Substitutions in a nanobody against a DUF1987 domain protein

A glutamate projects from a helix of the target, a charged side chain with greasy isoleucines for neighbours. The target is a DUF1987 domain-containing protein from a Bacteroidota bacterium, and the sequence shown may be one domain of it. The binder is a 125-residue nanobody. All structures and binding outcomes here come from computation, and none has been measured.

Target sequence: MEKAIYFDATEDTPKVVLDKEKMKFEISGRSLPEDAEKFYETALNWMRNYANEPSSFTDFNINLEYFNSGSVKQVLKILITLEKVVKNGGKVSITWFYNQDDELMEIKGQEIKSILKIPFHLKIIE

Starting nanobody: QVQLVESGGGVVQTGDSLMLSCTVSGHTRGVRSFGWFRQTPRKQREFVAAILRIIELPIYGNSVKGRFTVSRDNAKNMVYLRMNSLKPEDTAVYFCAVAGPGGKGVYKSEEYDYWGQGTQVTVSS

Here is the predicted structure of the unmutated complex.
Amino acid sequence: MEKAIYFDATEDTPKVVLDKEKMKFEISGRSLPEDAEKFYETALNWMRNYANEPSSFTDFNINLEYFNSGSVKQVLKILITLEKVVKNGGKVSITWFYNQDDELMEIKGQEIKSILKIPFHLKIIE
Amino acid sequence: QVQLVESGGGVVQTGDSLMLSCTVSGHTRGVRSFGWFRQTPRKQREFVAAILRIIELPIYGNSVKGRFTVSRDNAKNMVYLRMNSLKPEDTAVYFCAVAGPGGKGVYKSEEYDYWGQGTQVTVSS
């Protein structure tokens, strides 16, 4: 059983919650780490291990106000582990939240949706 | 309308590098992906690489990952494919393509709305 991850948000790094027991999977806030690979390394490793023996349903929520190019790559790697969850018999859903007036974040969500092979839903925050 | 012109193809030796260029002109509003595909006789077009328009994330086919690099120069309206460590199996006609706003993915040729004429790459042993 893997220990849950609970990273608190900071001004420049997002909240990260990865908890199999409570079925909570979330990345939210602002993602501006100087070294995105290092910041996300623990979460990525956790997701890779989780995907080997996943829950029957994984609902992953992304609610980023901003993220830099390095973060895009790491967040995408995390979301790609969900394709392995599907291969191992789990059902998955990704929800990408964006503010009503943030057209750029909506477009980024659509672009990420276009490269993933799993259910991906864009949802407006009002 | 979007118009695409590839250049940079040629004959090279195994192990060589080559860079393909694609000039993209016309209206690119609504483009979601710039892709590279290749085709050998009697085979369907194979996905090689793509780069997303806004996120600018490169995506690679398994057979070229680690050897090829896709990039863009927005100021020049150019898309590039740098091909390193070329093998005879890389011999093909290479096509540049763009995917418009509709569609479900970036990996299949059916997702791409506009295509260049293709440029031949031949890798001899």

Numbering runs sequentially along each chain, without an antibody scheme. That glutamate is the target's Glu111, and at the start it accepts hydrogen bonds from the backbone of the binder's Ile54 and Ile55. These sit in the CDR2 loop, which also lays Leu52, Leu57 and Ile59 against the target's helices. From CDR3, Val106 and Tyr107 reach the target's Ser114 and Ile115. Each mutant is made from the running best, initially this starting design, and compared with it.

1. Q: Do isoleucine in place of Arg53 and alanine in place of Leu57 make this nanobody a weaker binder? A: Yes, a far weaker one by prediction, and neither is kept. In CDR2, Arg53 only grazes the target's Glu111, while Leu57 rests on its Leu76. The mutant has no reliable modelled pose. Alanine may be too short to cover Leu76, but the two substitutions arrive together, so neither can be singled out.

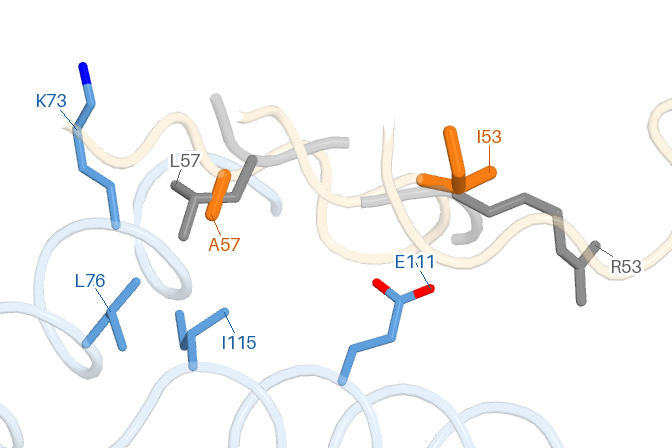
Isoleucine in place of Arg53 and alanine in place of Leu57, with old side chains gray, new ones orange and the target's Lys73, Leu76, Glu111 and Ile115 blue. Only one of the repeated predictions is pictured each time, with dashes for its possible hydrogen bonds; only those that persist from model to model count as bonds in the text.

2. Q: Would swapping the running best for the mutant with lysine in place of Ile54 improve our hit? A: No, it is a large predicted setback, so isoleucine stays. Ile54 lies against the target's Ile107, Lys108 and Glu111, and the lysine mutant cannot be placed with confidence. A positive charge might seem to suit Glu111, but it probably sits poorly beside nonpolar Ile107 and positive Lys108.

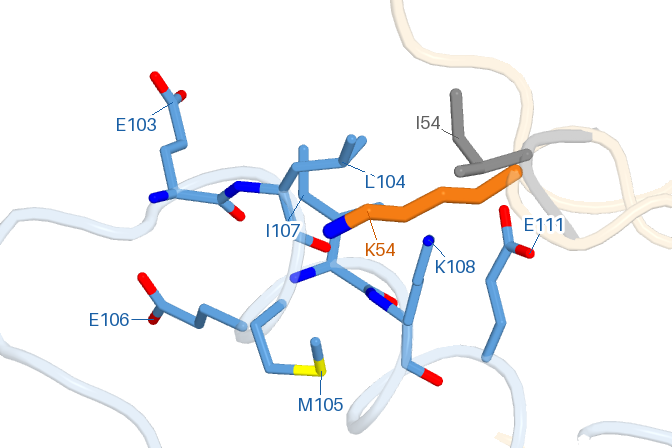
Lysine in place of Ile54, overlaid on the earlier pose near the target's Ile107, Lys108 and Glu111.

3. Q: Would glutamine in place of Ile55 hurt the binder's grip on the target? A: Yes, it is expected to weaken binding greatly, and it is dropped. Ile55 nestles among the target's Val72, Lys108 and Ile112, whereas no dependable pose emerges with glutamine. Its amide would presumably give up water there without finding good hydrogen-bond partners.

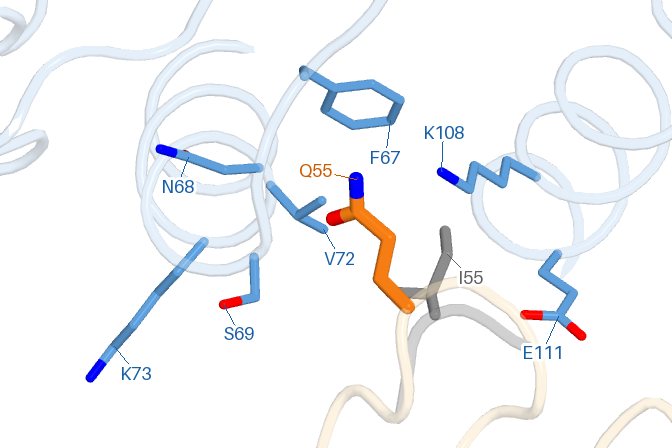
Glutamine in place of Ile55, overlaid on the earlier pose near the target's Val72, Lys108 and Glu111.

4. Q: Does proline in place of Leu52 make this binder stickier? A: Yes, stickier in the prediction, and this mutant becomes the running best. Proline touches the target's Glu111 and Ile115, just as leucine does. Elsewhere, the binder's Ile55 trades packing on Ile112 for packing on Glu111, and its Val106 loses touch with Ile115. These shifts offer no clear explanation. Proline's ring restricts the backbone, so it may steady CDR2 in a useful shape.

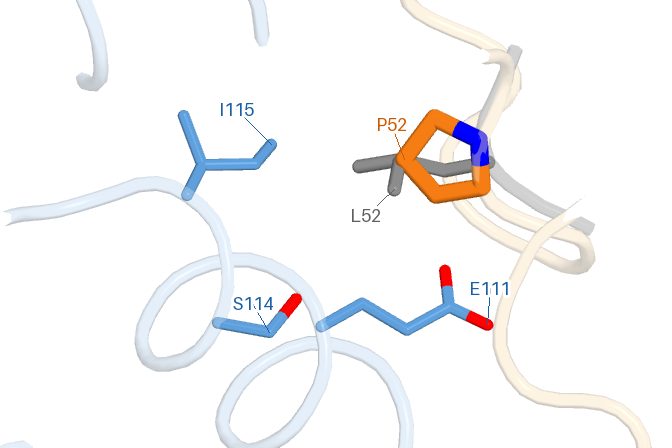
Proline in place of Leu52, beside the target's Glu111, Ser114 and Ile115.

5. Q: How does leucine in place of Ile55 affect recognition of the target? A: Predicted recognition suffers, so Ile55 remains. Leucine keeps the contacts with the target's Val72, Lys108 and Glu111, including the backbone hydrogen bond, and adds Ile112, while the binder's Pro52 slips off Ile115. The two side chains are equally large and greasy, which suggests that shape matters: isoleucine branches right next to the backbone, leucine one carbon further out.

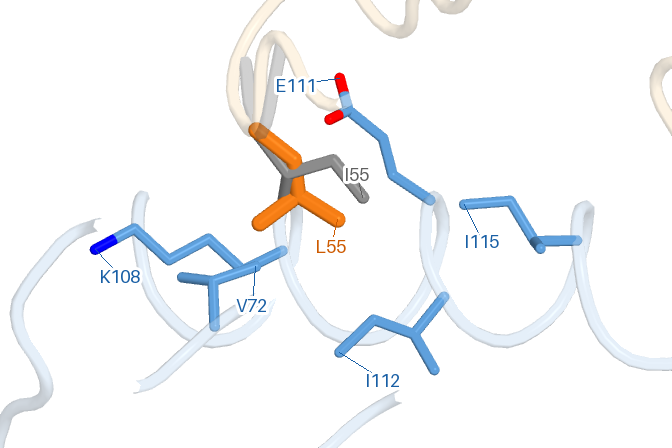
Leucine in place of Ile55, among the target's Val72, Lys108, Glu111 and Ile112.

6. Q: Is binding better with glutamine in place of Val106, or not? A: It is not. Computed binding is worse, and valine is retained. In the running best, this CDR3 valine just brushes the target's Ser114. Glutamine hydrogen-bonds to that serine and lies against both it and Ile115, though the binder's Pro52 loses Ile115. The new bond may not repay the cost of pinning down a flexible, polar side chain.

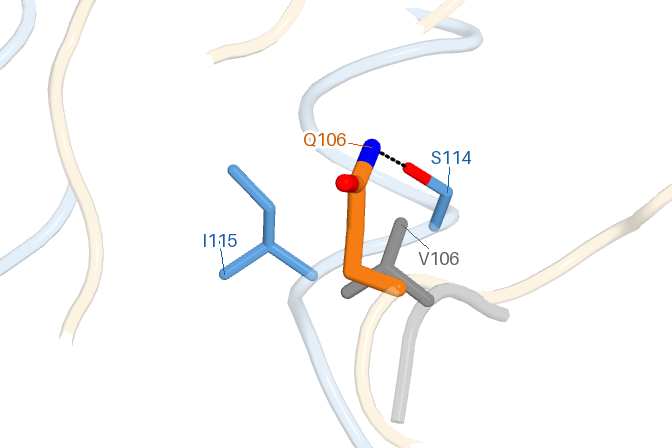
Glutamine in place of Val106, next to the target's Ser114 and Ile115.

7. Q: Does glutamine in place of Tyr107 make this a weaker binder? A: Yes, much weaker according to the model, and it is set aside. This CDR3 tyrosine hydrogen-bonds to the backbone of the target's Ile115 and leans on Ile115 and Lys117. With glutamine, the pose is uncertain. Glutamine can also donate a hydrogen bond, but it probably lacks the reach and broad surface of the tyrosine.

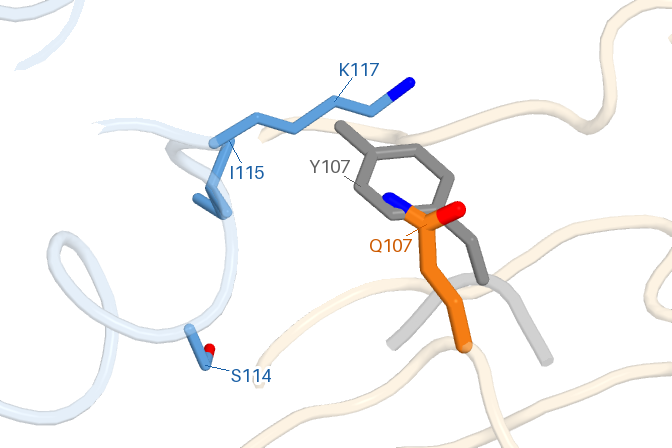
Glutamine in place of Tyr107, with the target's Ser114, Ile115 and Lys117.

8. Q: Would moving to the mutant with threonine in place of Ile59 improve our hit? A: No, it is predicted to be a lateral change, and the running best stands. Threonine preserves the contact with the target's Ile115. The binder's Arg32 gains a hydrogen bond to Ser114, its Ile55 reaches Ile112 and its Leu57 reaches Val72, while Pro52 loses Ile115. Position 59 seems to tolerate a smaller, more polar residue, perhaps because threonine retains a branch and a methyl group.

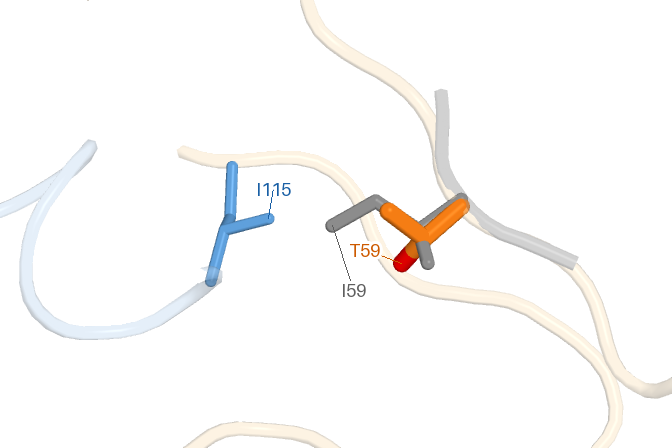
Threonine in place of Ile59, beside the target's Ile115.

9. Q: Would histidine in place of Pro52, with leucine in place of Val106, hurt the binder's grip? A: Yes, modelled binding falls sharply, and both are discarded. Pro52 sits against the target's Glu111 and Ile115, and Val106 skims Ser114. The mutant yields no trustworthy pose. Histidine could crowd the helix or loosen CDR2, and leucine could fit badly in CDR3, but their effects cannot be separated.

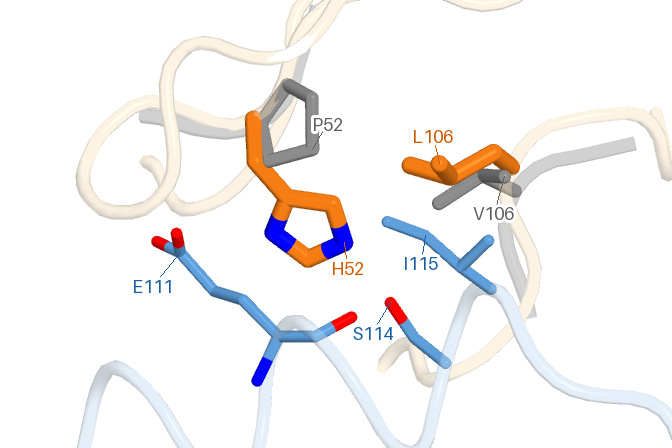
Histidine in place of Pro52 and leucine in place of Val106, overlaid on the earlier pose near the target's Glu111, Ser114 and Ile115.

10. Q: Does threonine in place of Arg53 make this binder stickier? A: No, it is predicted to be far less sticky, so arginine stays. Both residues make a backbone hydrogen bond to the target's Glu111, and the contacts leave the drop unexplained. Arginine may support the loop's shape or supply helpful positive charge near the glutamate. Either would also fit mutant 1, which lacks this arginine too.

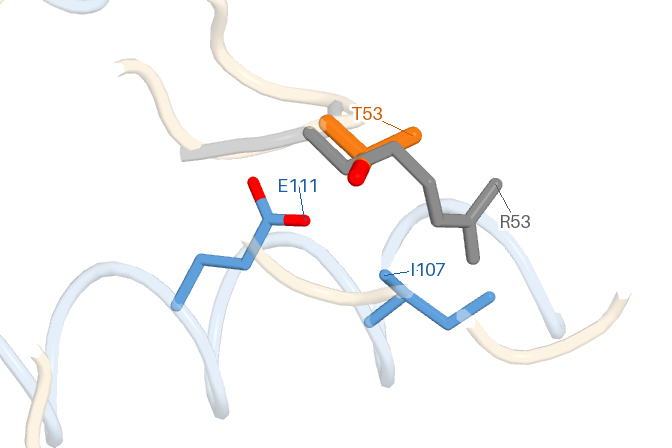
Threonine in place of Arg53, near the target's Ile107 and Glu111.

11. Q: What does asparagine in place of Ile55 do to recognition of the target? A: Recognition suffers badly in the prediction, and the substitution is left behind. Isoleucine's contacts with the target's Val72, Lys108 and Glu111 give way to a complex that cannot be modelled with confidence. As with glutamine, the likely difficulty is a polar amide in a spot lined by hydrocarbon.

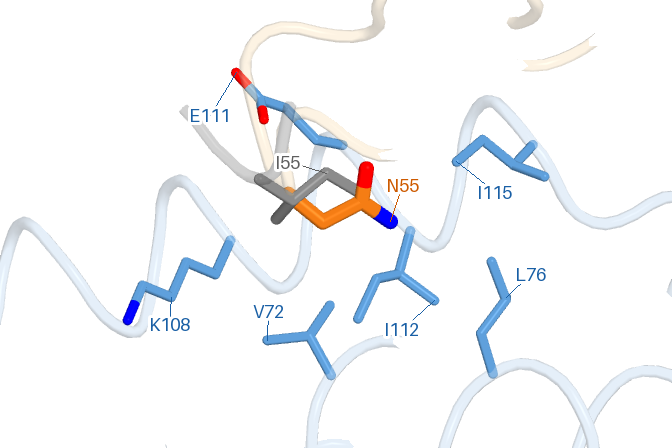
Asparagine in place of Ile55, overlaid on the earlier pose near the target's Val72, Lys108, Glu111 and Ile112.

12. Q: Is binding better with isoleucine in place of Leu57, or not? A: Better, yes, as computed, and this is the new running best. Leucine at this point touches the target's Lys73 and Leu76. Isoleucine holds both and adds Val72. Moving the branch toward the backbone appears to spread the same amount of nonpolar surface more snugly over this helix.

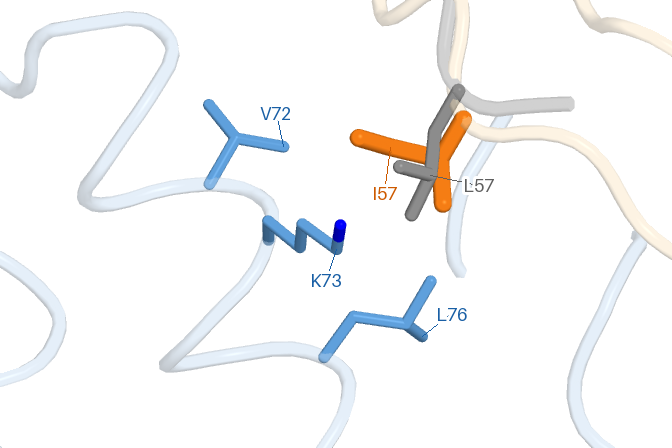
Isoleucine in place of Leu57, against the target's Val72, Lys73 and Leu76.

13. Q: Do leucine in place of Pro52 and methionine in place of Ile55 make this a weaker binder? A: Yes, the model makes it far weaker, and neither goes forward. Leucine keeps proline's contacts with the target's Glu111 and Ile115. Methionine keeps those of isoleucine and extends to Phe67 and Ile112, while the binder's Ile57 loses Lys73. Undoing the gain from mutant 4 plausibly contributes, as might methionine's flexibility, but their shares are unknown.

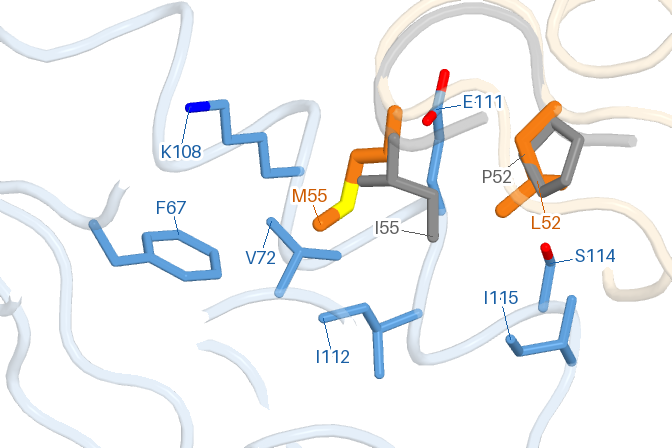
Leucine in place of Pro52 and methionine in place of Ile55, with the target's Phe67, Val72, Glu111, Ile112 and Ile115.

14. Q: Would taking the mutant with valine in place of Ile54 and isoleucine in place of Val106 improve our hit? A: Yes, it is a predicted improvement, and both enter the running best. Valine, one carbon smaller, still meets the target's Ile107, Lys108 and Glu111 and keeps the backbone hydrogen bond. In CDR3, Ile106 touches Ile115 as well as Ser114, which valine already contacts. That added nonpolar contact could help, but neither substitution is tried alone, so the credit belongs to the pair.

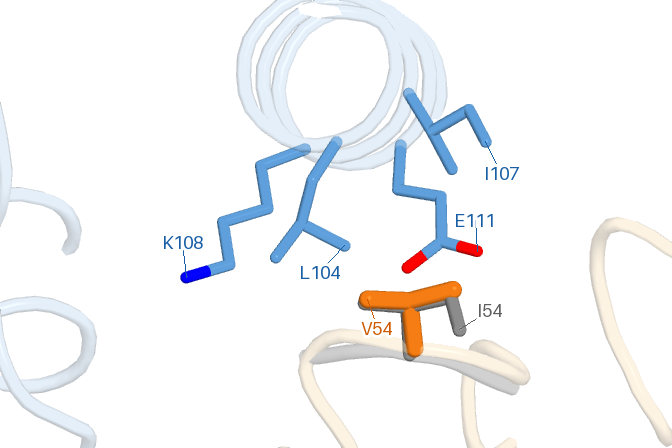
Valine in place of Ile54, near the target's Leu104, Ile107, Lys108 and Glu111.

15. Q: Would arginine in place of Tyr107 hurt the binder's grip? A: Yes, it is expected to weaken binding, so tyrosine is kept. Arginine preserves the hydrogen bond to the backbone of the target's Ile115 and still touches Lys117, but it stops packing against Ile115 and brings a positive charge close to the lysine. Repulsion and the missing ring probably both count.

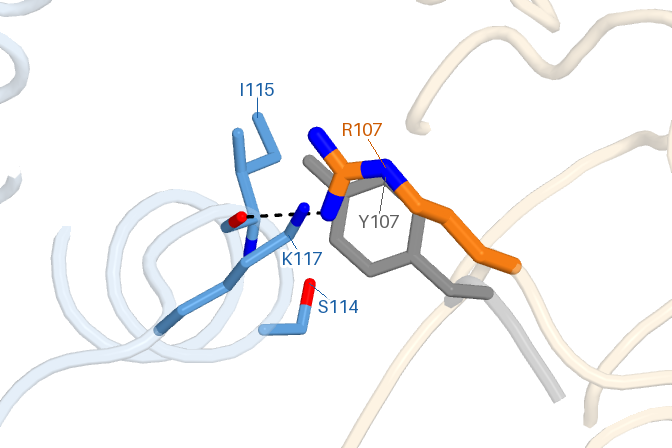
Arginine in place of Tyr107, beside the target's Ser114, Ile115 and Lys117.

16. Q: Does leucine in place of Val54 make this binder stickier? A: No, less sticky in the model, and valine remains. Leucine retains the target's Ile107 and Lys108 and the backbone hydrogen bond to Glu111, but exchanges packing on Glu111 for Leu104. Valine and isoleucine both lie against the glutamate, suggesting that a branch near the backbone suits this position.

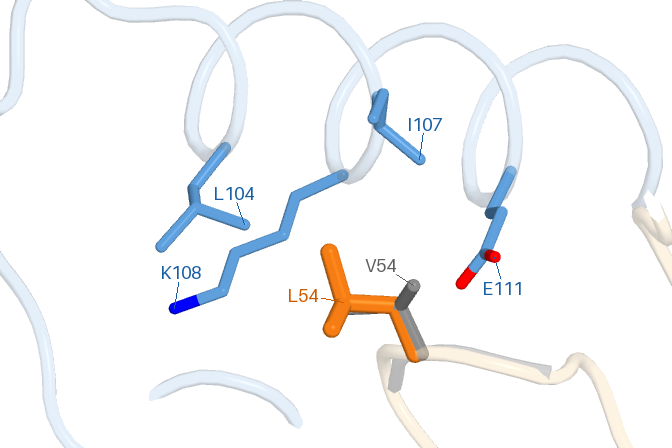
Leucine in place of Val54, among the target's Leu104, Ile107, Lys108 and Glu111.

17. Q: How does lysine in place of Arg32 affect recognition of the target? A: Predicted recognition looks essentially the same, and the running best is unchanged. Either side chain in this CDR1 position makes only glancing contact with the target's Glu111 and Ser114, so trading one positive residue for another probably matters little. The binder's Pro52 loses Ile115, as it does in the equally neutral mutant 8, so that loss alone is unlikely to explain mutants 5 and 6.

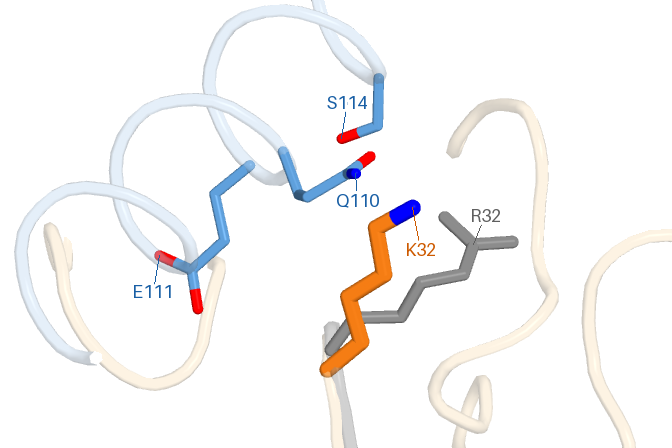
Lysine in place of Arg32, near the target's Gln110, Glu111 and Ser114.

The best design overall is mutant 14, carrying proline in place of Leu52, valine in place of Ile54, isoleucine in place of Leu57 and isoleucine in place of Val106. It is predicted to bind far better than the start, and its interface is modelled with confidence.

Final nanobody: QVQLVESGGGVVQTGDSLMLSCTVSGHTRGVRSFGWFRQTPRKQREFVAAIPRVIEIPIYGNSVKGRFTVSRDNAKNMVYLRMNSLKPEDTAVYFCAVAGPGGKGIYKSEEYDYWGQGTQVTVSS

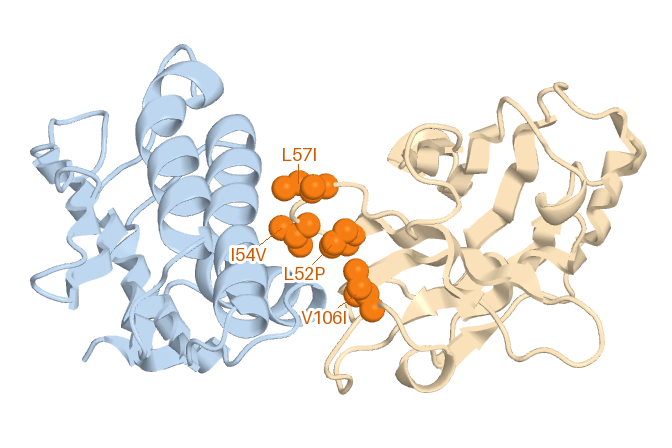
The whole final complex, with the target pale blue, the binder pale orange and the side chains that differ from the start as orange spheres.

For this target, the predictions favor a CDR2 that offers its backbone to Glu111 and surrounds it with compact nonpolar side chains. On the binder, that means proline at 52, valine or isoleucine at 54, and isoleucine at 55 and 57, which together cover the target's helices around Val72, Leu76, Ile107, Lys108 and Glu111. Arg53 is worth keeping despite its sparse contacts. The target's Ile115 is met by the binder's Ile59, Ile106 and Tyr107, with tyrosine supplying both a ring and a hydrogen bond. Binder position 59 accepts threonine, and 32 accepts lysine.

The predictions disfavor lysine at binder position 54, amides at 55, 106 and 107, arginine at 107 beside the target's Lys117, and leucine at 54, 55 or 57, where branching next to the backbone fares better. Added contacts alone are a poor guide, since several mutants touch more of the target and are still predicted to bind less well.